A tyrosine on a β-strand marks this site on the cadherin domain of chicken cadherin-13, a surface that also takes in several loops and a short helix rich in nonpolar side chains. The binder is an antibody Fv. Whether a swap raises or lowers binding is a computational prediction, as is every structure described, and none is confirmed by measurement.

Target sequence: KEGPYVGHVMEGSPTGTTVMRMTAFDADDPSTDNALLRYNILKQTPTKPSPNMFYIDPEKGDIVTVVSPVLLDRETMETPKYELVIEAKDMGGHDVGLTGTATATILIDDKNDHPPEF

Starting Fv: VH: QVQLQQSGPELVRPGVSVKISCKGSGYTFTEYLMHWVKQSHAESLEWIGVIDPEDGKTNYNQKFKDKATMTVDISSSTAYLELARLTSEDSAIYYCAREFDGFGLLAYWGQGTLVTVSS VL: DIVMTQTPKFLLVSAGDKVTITCKASQSIIALLTWYQQKPGQSPKLLIYYAKNRHTGVPDRFTGSGYGTDFTFTISTVQAEDLAVYFCQQLFGDPLTFGGGTKVEIK

Antibody residues are labelled HC (heavy chain) or LC (light chain) and numbered sequentially along each chain; unlabelled residues are the target's. Each design is built on and compared with the incumbent, the best so far, initially the starting Fv.

## Design 1: HC N59K

HC Asn59, in CDR-H2, rests against Ser68 and hydrogen-bonds to it. With HC N59K, predicted affinity is far lower than the incumbent's. No reliable pose emerges; a long, charged lysine may not fit where the compact amide does.

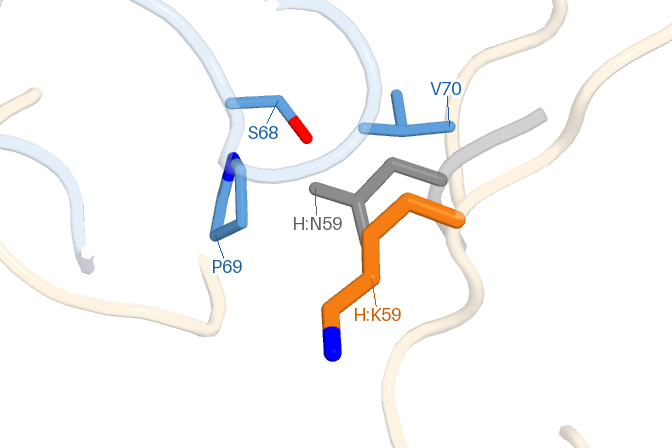
HC N59K near Ser68, Pro69 and Val70, with the old side chain gray, the new one orange and target residues blue. These views use one predicted model apiece and draw its polar contacts as dashes; the text follows the consensus of the predictions, so the two can differ.

## Design 2: LC A31D and G93A

LC Ala31 in CDR-L1 grazes Tyr55, and LC Gly93 in CDR-L3 grazes Thr15. If tested, the pair should come out about level with the incumbent. LC Asp31 hydrogen-bonds to Tyr55 and lies against it and Pro58, while LC Asp94 bonds to Ser68. However, LC Ile30 loses Tyr55, perhaps cancelling the gains.

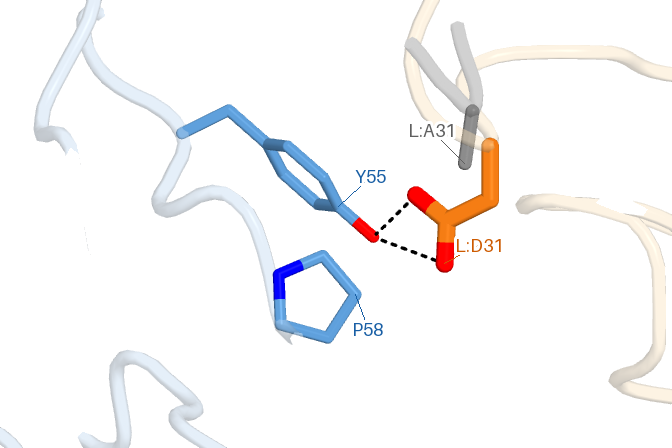
LC A31D beside Tyr55 and Pro58.

## Design 3: HC L33F and LC D94L

HC Leu33 in CDR-H1 meets the helix at Leu71, while LC Asp94 in CDR-L3 skims Thr15 and Pro69. For these swaps, the computed verdict is strongly unfavorable. The complex cannot be placed with confidence. The ring may crowd the helix, or the leucine may suit its polar surroundings poorly.

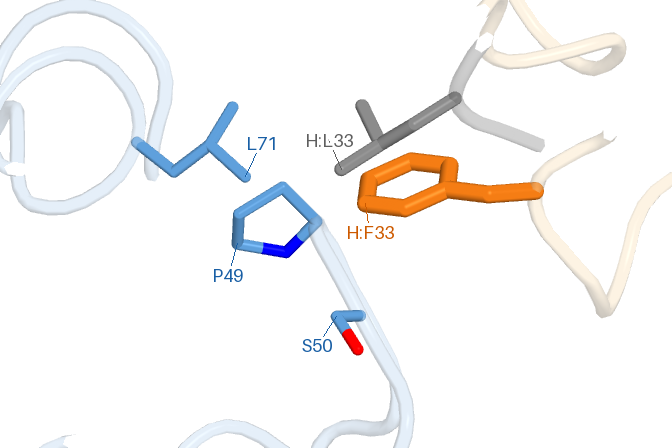
HC L33F with Pro49, Ser50 and Leu71.

## Design 4: LC Y50F and L91Y

LC Tyr50 in CDR-L2 leans on Tyr55, and LC Leu91 in CDR-L3 just reaches Thr15 and Val66. The swaps are predicted to weaken binding severely. Without a dependable pose, the lost hydroxyl and the added bulk remain equally possible causes.

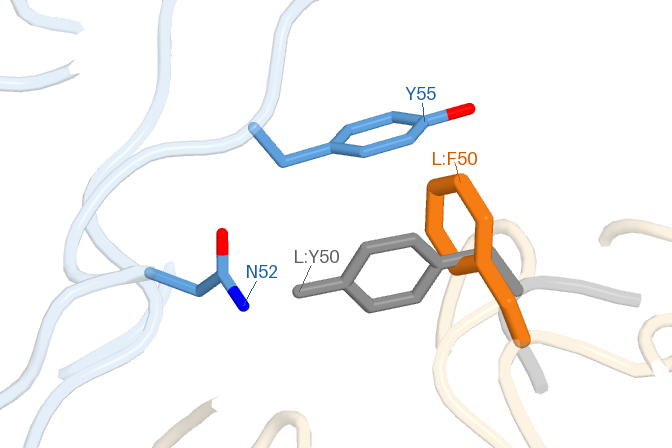
LC Y50F near Asn52 and Tyr55.

## Design 5: LC G93A

Here only LC Gly93, on the fringe of Thr15, is replaced. Modelled affinity is essentially the same as the incumbent's. The alanine makes equally faint contact, so its methyl group appears tolerated but idle.

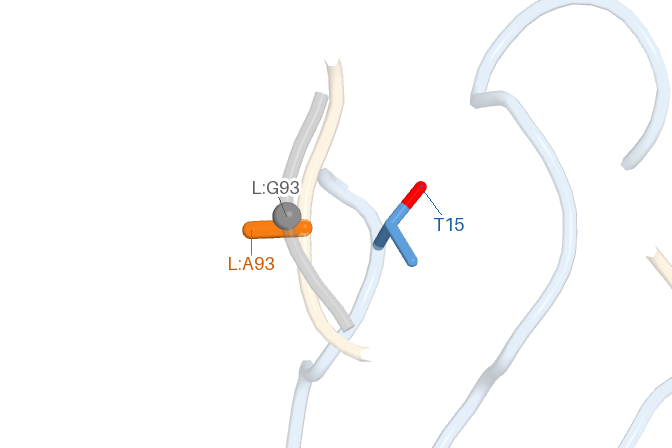
LC G93A beside Thr15.

## Design 6: LC L32S and F92I

LC Leu32 in CDR-L1 spans Tyr55 and Val66, and LC Phe92 in CDR-L3 covers Gly16. This design is expected to fall far behind the incumbent. No convincing pose is found. Both swaps shrink nonpolar side chains, and serine in particular could leave a greasy patch uncovered.

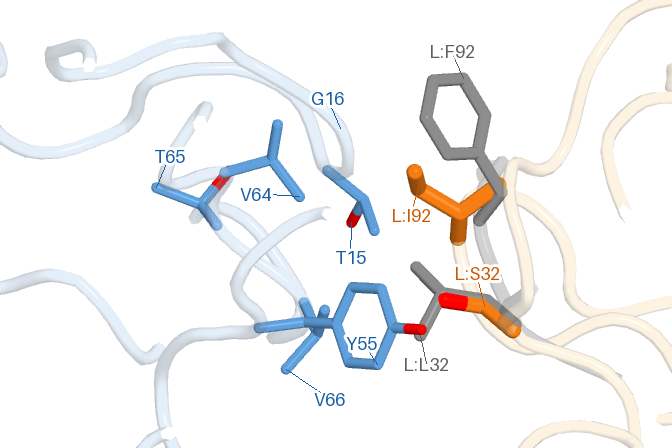
LC L32S and F92I laid onto the earlier design's pose, near Thr15, Gly16, Tyr55 and Val66.

## Design 7: HC F103Y and LC F92I

HC Phe103 in CDR-H3 lies across Val66, Val67, Ser68 and Leu71, with a backbone hydrogen bond to Ser50; LC Phe92 covers Gly16. The predicted verdict is neutral. HC Tyr103 retains Val67 and Leu71, and LC Ile92 touches Thr15 as well as Gly16. Since the isoleucine is acceptable here, LC L32S becomes the likelier cause of the preceding loss.

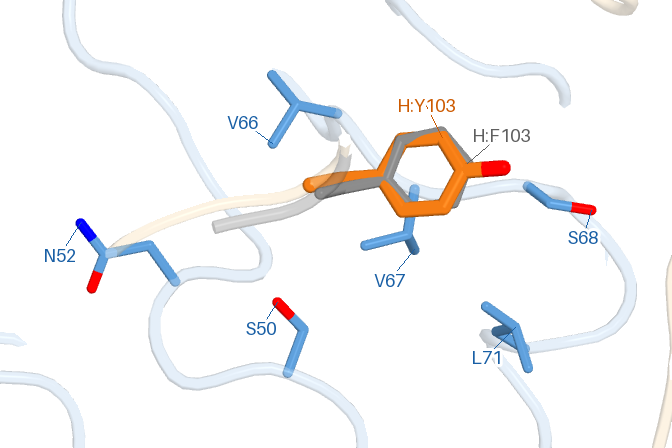
HC F103Y among Ser50, Val66, Val67 and Leu71.

## Design 8: HC F103Y and LC L32R

The same swap at HC Phe103 now accompanies one at LC Leu32, the partner of Tyr55 and Val66. Together they are computed to weaken binding sharply. No trustworthy pose results. HC Tyr103 is tolerated in design 7, so suspicion falls on the arginine, which, like serine, puts a polar group on a nonpolar patch.

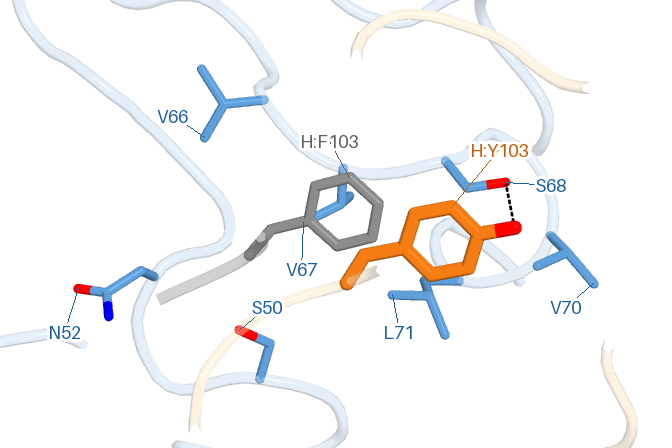
HC F103Y near Asn52, Val66, Val67 and Leu71.

## Design 9: HC D101Y and F103Y

In CDR-H3, HC Asp101 hydrogen-bonds to Asn52, and HC Phe103 covers Val66 through Ser68 and Leu71. Predicted affinity matches the incumbent's. HC Tyr101 keeps a backbone bond to Asn52 and trades the other bonding for packing, which suggests the carboxylate is dispensable. HC Tyr103 sits on Val66 and Val67, and HC Asp52 gains a salt bridge to Lys48.

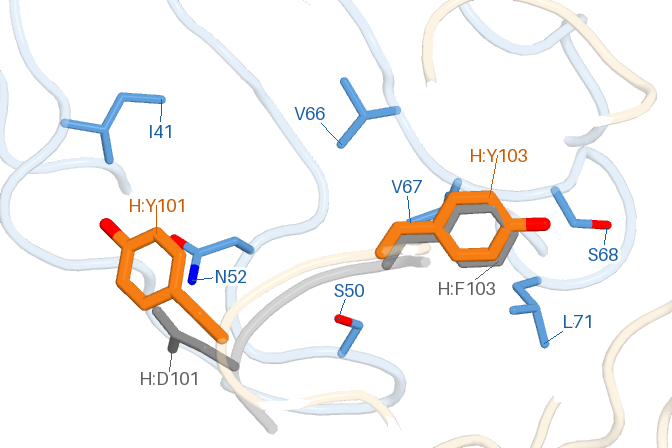
HC D101Y and F103Y with Ser50, Asn52, Val66 and Val67.

## Design 10: LC F92S

This swap removes the ring of LC Phe92 from Gly16. If tested, it should trail the incumbent. The pose becomes uncertain. As isoleucine serves in design 7, the position probably needs nonpolar bulk, though not necessarily a ring.

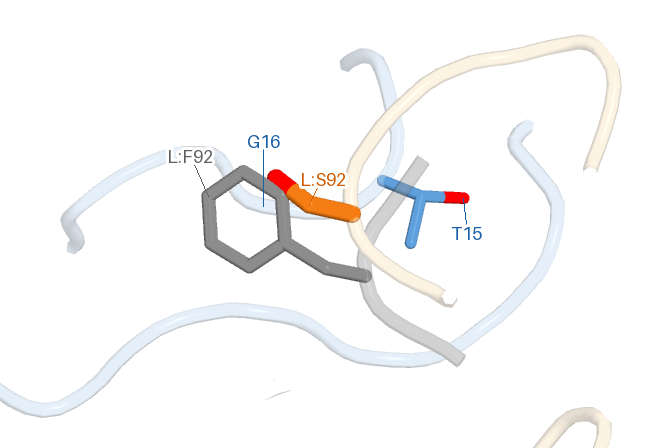
LC F92S beside Thr15 and Gly16.

## Design 11: HC G102D

HC Gly102 in CDR-H3 passes lightly by Ser50 and Asn52. The modelled verdict on HC G102D is strongly unfavorable. No credible pose remains; the loop may need glycine's flexibility or lack room for a side chain.

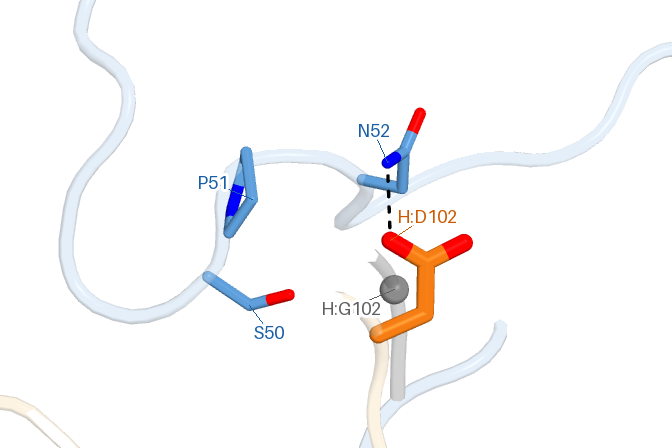
HC G102D near Ser50, Pro51 and Asn52.

## Design 12: HC D52Y and LC G93A

HC Asp52 in CDR-H2 hardly reaches Pro49 and Leu71, and LC Gly93 skims Thr15. The pair is predicted to improve binding, and becomes the incumbent. HC Tyr52 settles on Pro49 and Leu71, although HC Glu54 loses its salt bridge to Lys48 and HC Phe103 leaves Leu71. LC G93A alone is neutral, so the gain probably comes from the ring, which suits these nonpolar neighbours better than a carboxylate.

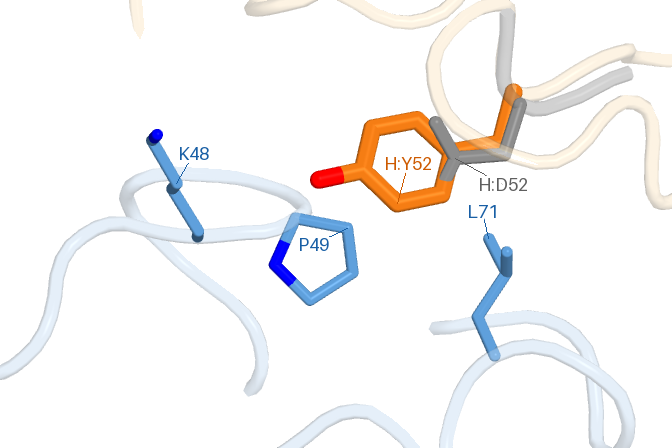
HC D52Y with Lys48, Pro49 and Leu71.

## Design 13: HC F103E

In the new incumbent, HC Phe103 rests on Val66 and Val67. With HC F103E, computed affinity is higher, and this swap is also carried forward. The glutamate lies against Asn52 and Val66, while HC Leu33 and HC Tyr52 both gain Val70. Against that, HC Tyr52 leaves Pro49, HC Asn59 leaves Ser68, and HC Asp55 approaches the like-charged Asp73. Fuller coverage of the helix may help, but the contacts do not clearly explain the gain.

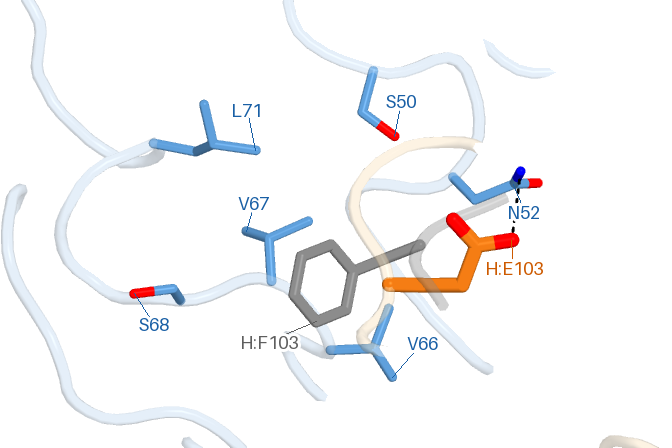
HC F103E among Asn52, Val66, Val67 and Leu71.

## Design 14: HC G102T and LC Y50S

HC Gly102 now brushes Ser50, Val66, Val67 and Leu71, while LC Tyr50 leans on Tyr55. The design is expected to finish far behind the incumbent. LC Ser50 makes no lasting target contact, HC Thr102 only grazes Asn52 and Val66, and HC Asp101 loses Pro51. Either the missing ring or a constrained CDR-H3 could be responsible.

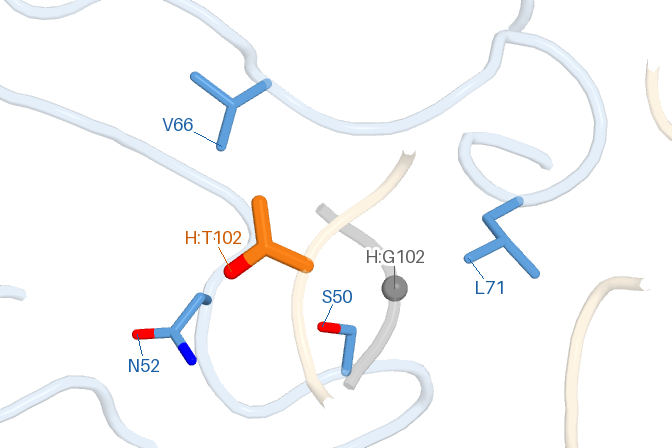
HC G102T near Ser50, Asn52, Val66 and Leu71.

## Design 15: HC E31D and LC A93V

HC Glu31 in CDR-H1 is in slight contact with Lys48, as LC Ala93 is with Thr15. The predicted verdict is unfavorable. Both new side chains remain peripheral. LC Phe92 gains packing on Gly16 and LC Asp94 a backbone bond to Thr15, but HC Leu33 and HC Tyr52 lose Val70, and HC Asn59 loses Pro69. The looser hold on the helix may explain the decline, though neither swap is isolated.

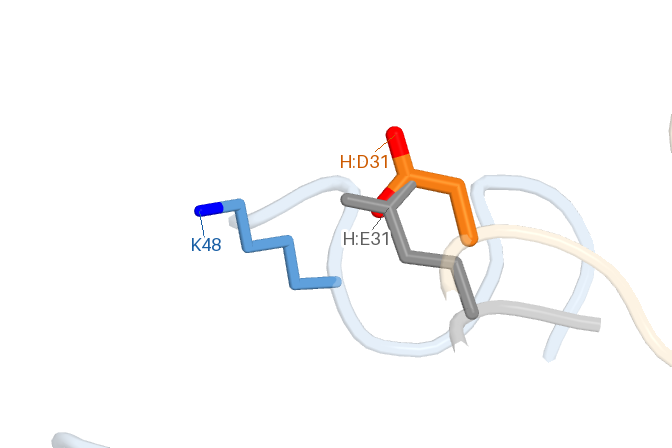
HC E31D beside Lys48.

## Design 16: HC D55N and E103K

HC Asp55 in CDR-H2 sits near the like-charged Asp73, and HC Glu103 lies on Asn52 and Val66. The swaps have no appreciable effect on predicted binding. HC Asn55 removes the charge conflict and skims Asp73 and Thr76, while HC Lys103 keeps only Asn52. Either the effects offset each other or neither charge matters much.

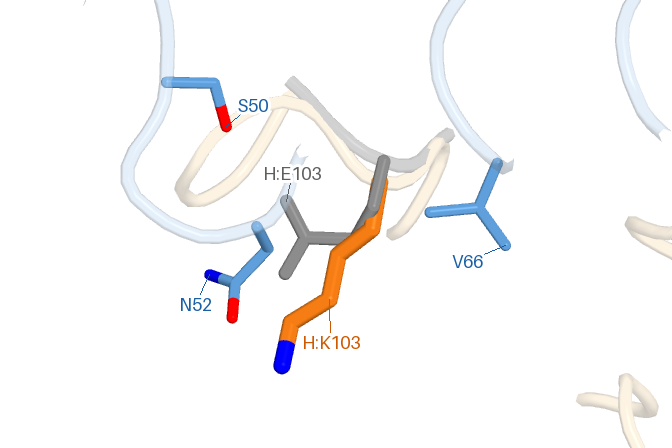
HC E103K with Ser50, Asn52 and Val66.

## What the predictions favor

Design 13 is the best overall, carrying HC D52Y, HC F103E and LC G93A. It is predicted to bind far better than the starting Fv, with moderate confidence in the interface.

Final Fv: VH: QVQLQQSGPELVRPGVSVKISCKGSGYTFTEYLMHWVKQSHAESLEWIGVIYPEDGKTNYNQKFKDKATMTVDISSSTAYLELARLTSEDSAIYYCAREFDGEGLLAYWGQGTLVTVSS VL: DIVMTQTPKFLLVSAGDKVTITCKASQSIIALLTWYQQKPGQSPKLLIYYAKNRHTGVPDRFTGSGYGTDFTFTISTVQAEDLAVYFCQQLFADPLTFGGGTKVEIK

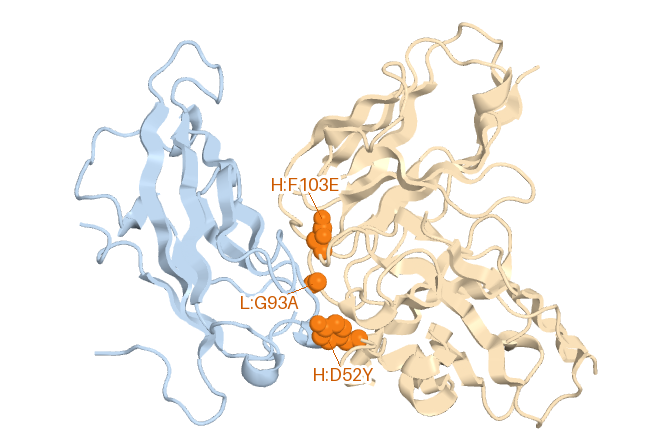
The final complex, with the target pale blue, the binder pale orange and side chains that differ from the start as orange spheres.

The predictions favor nonpolar cover on two patches. Tyr55 and Val66 are served by LC Leu32, with LC Ile30 and LC Tyr50 also on Tyr55. Val70 and Leu71 are served by HC Leu33 and an aromatic side chain at HC 52. Near Gly16, LC 92 does best with a sizeable hydrophobic residue. Polar contacts border these patches: HC Lys57 pairs with Asp73, LC Tyr67 bonds to Asp57, and the backbone of HC 101 bonds to Ser50.

HC 103 accepts varied side chains, with glutamate giving a predicted gain alongside HC Tyr52, and HC 101 appears permissive. The changes to avoid are lysine at HC 59, serine at LC 92 and aspartate in place of HC Gly102. On the weaker evidence of paired swaps, polar residues at LC 32 are also disfavored, and HC Leu33 and LC Tyr50 are best retained.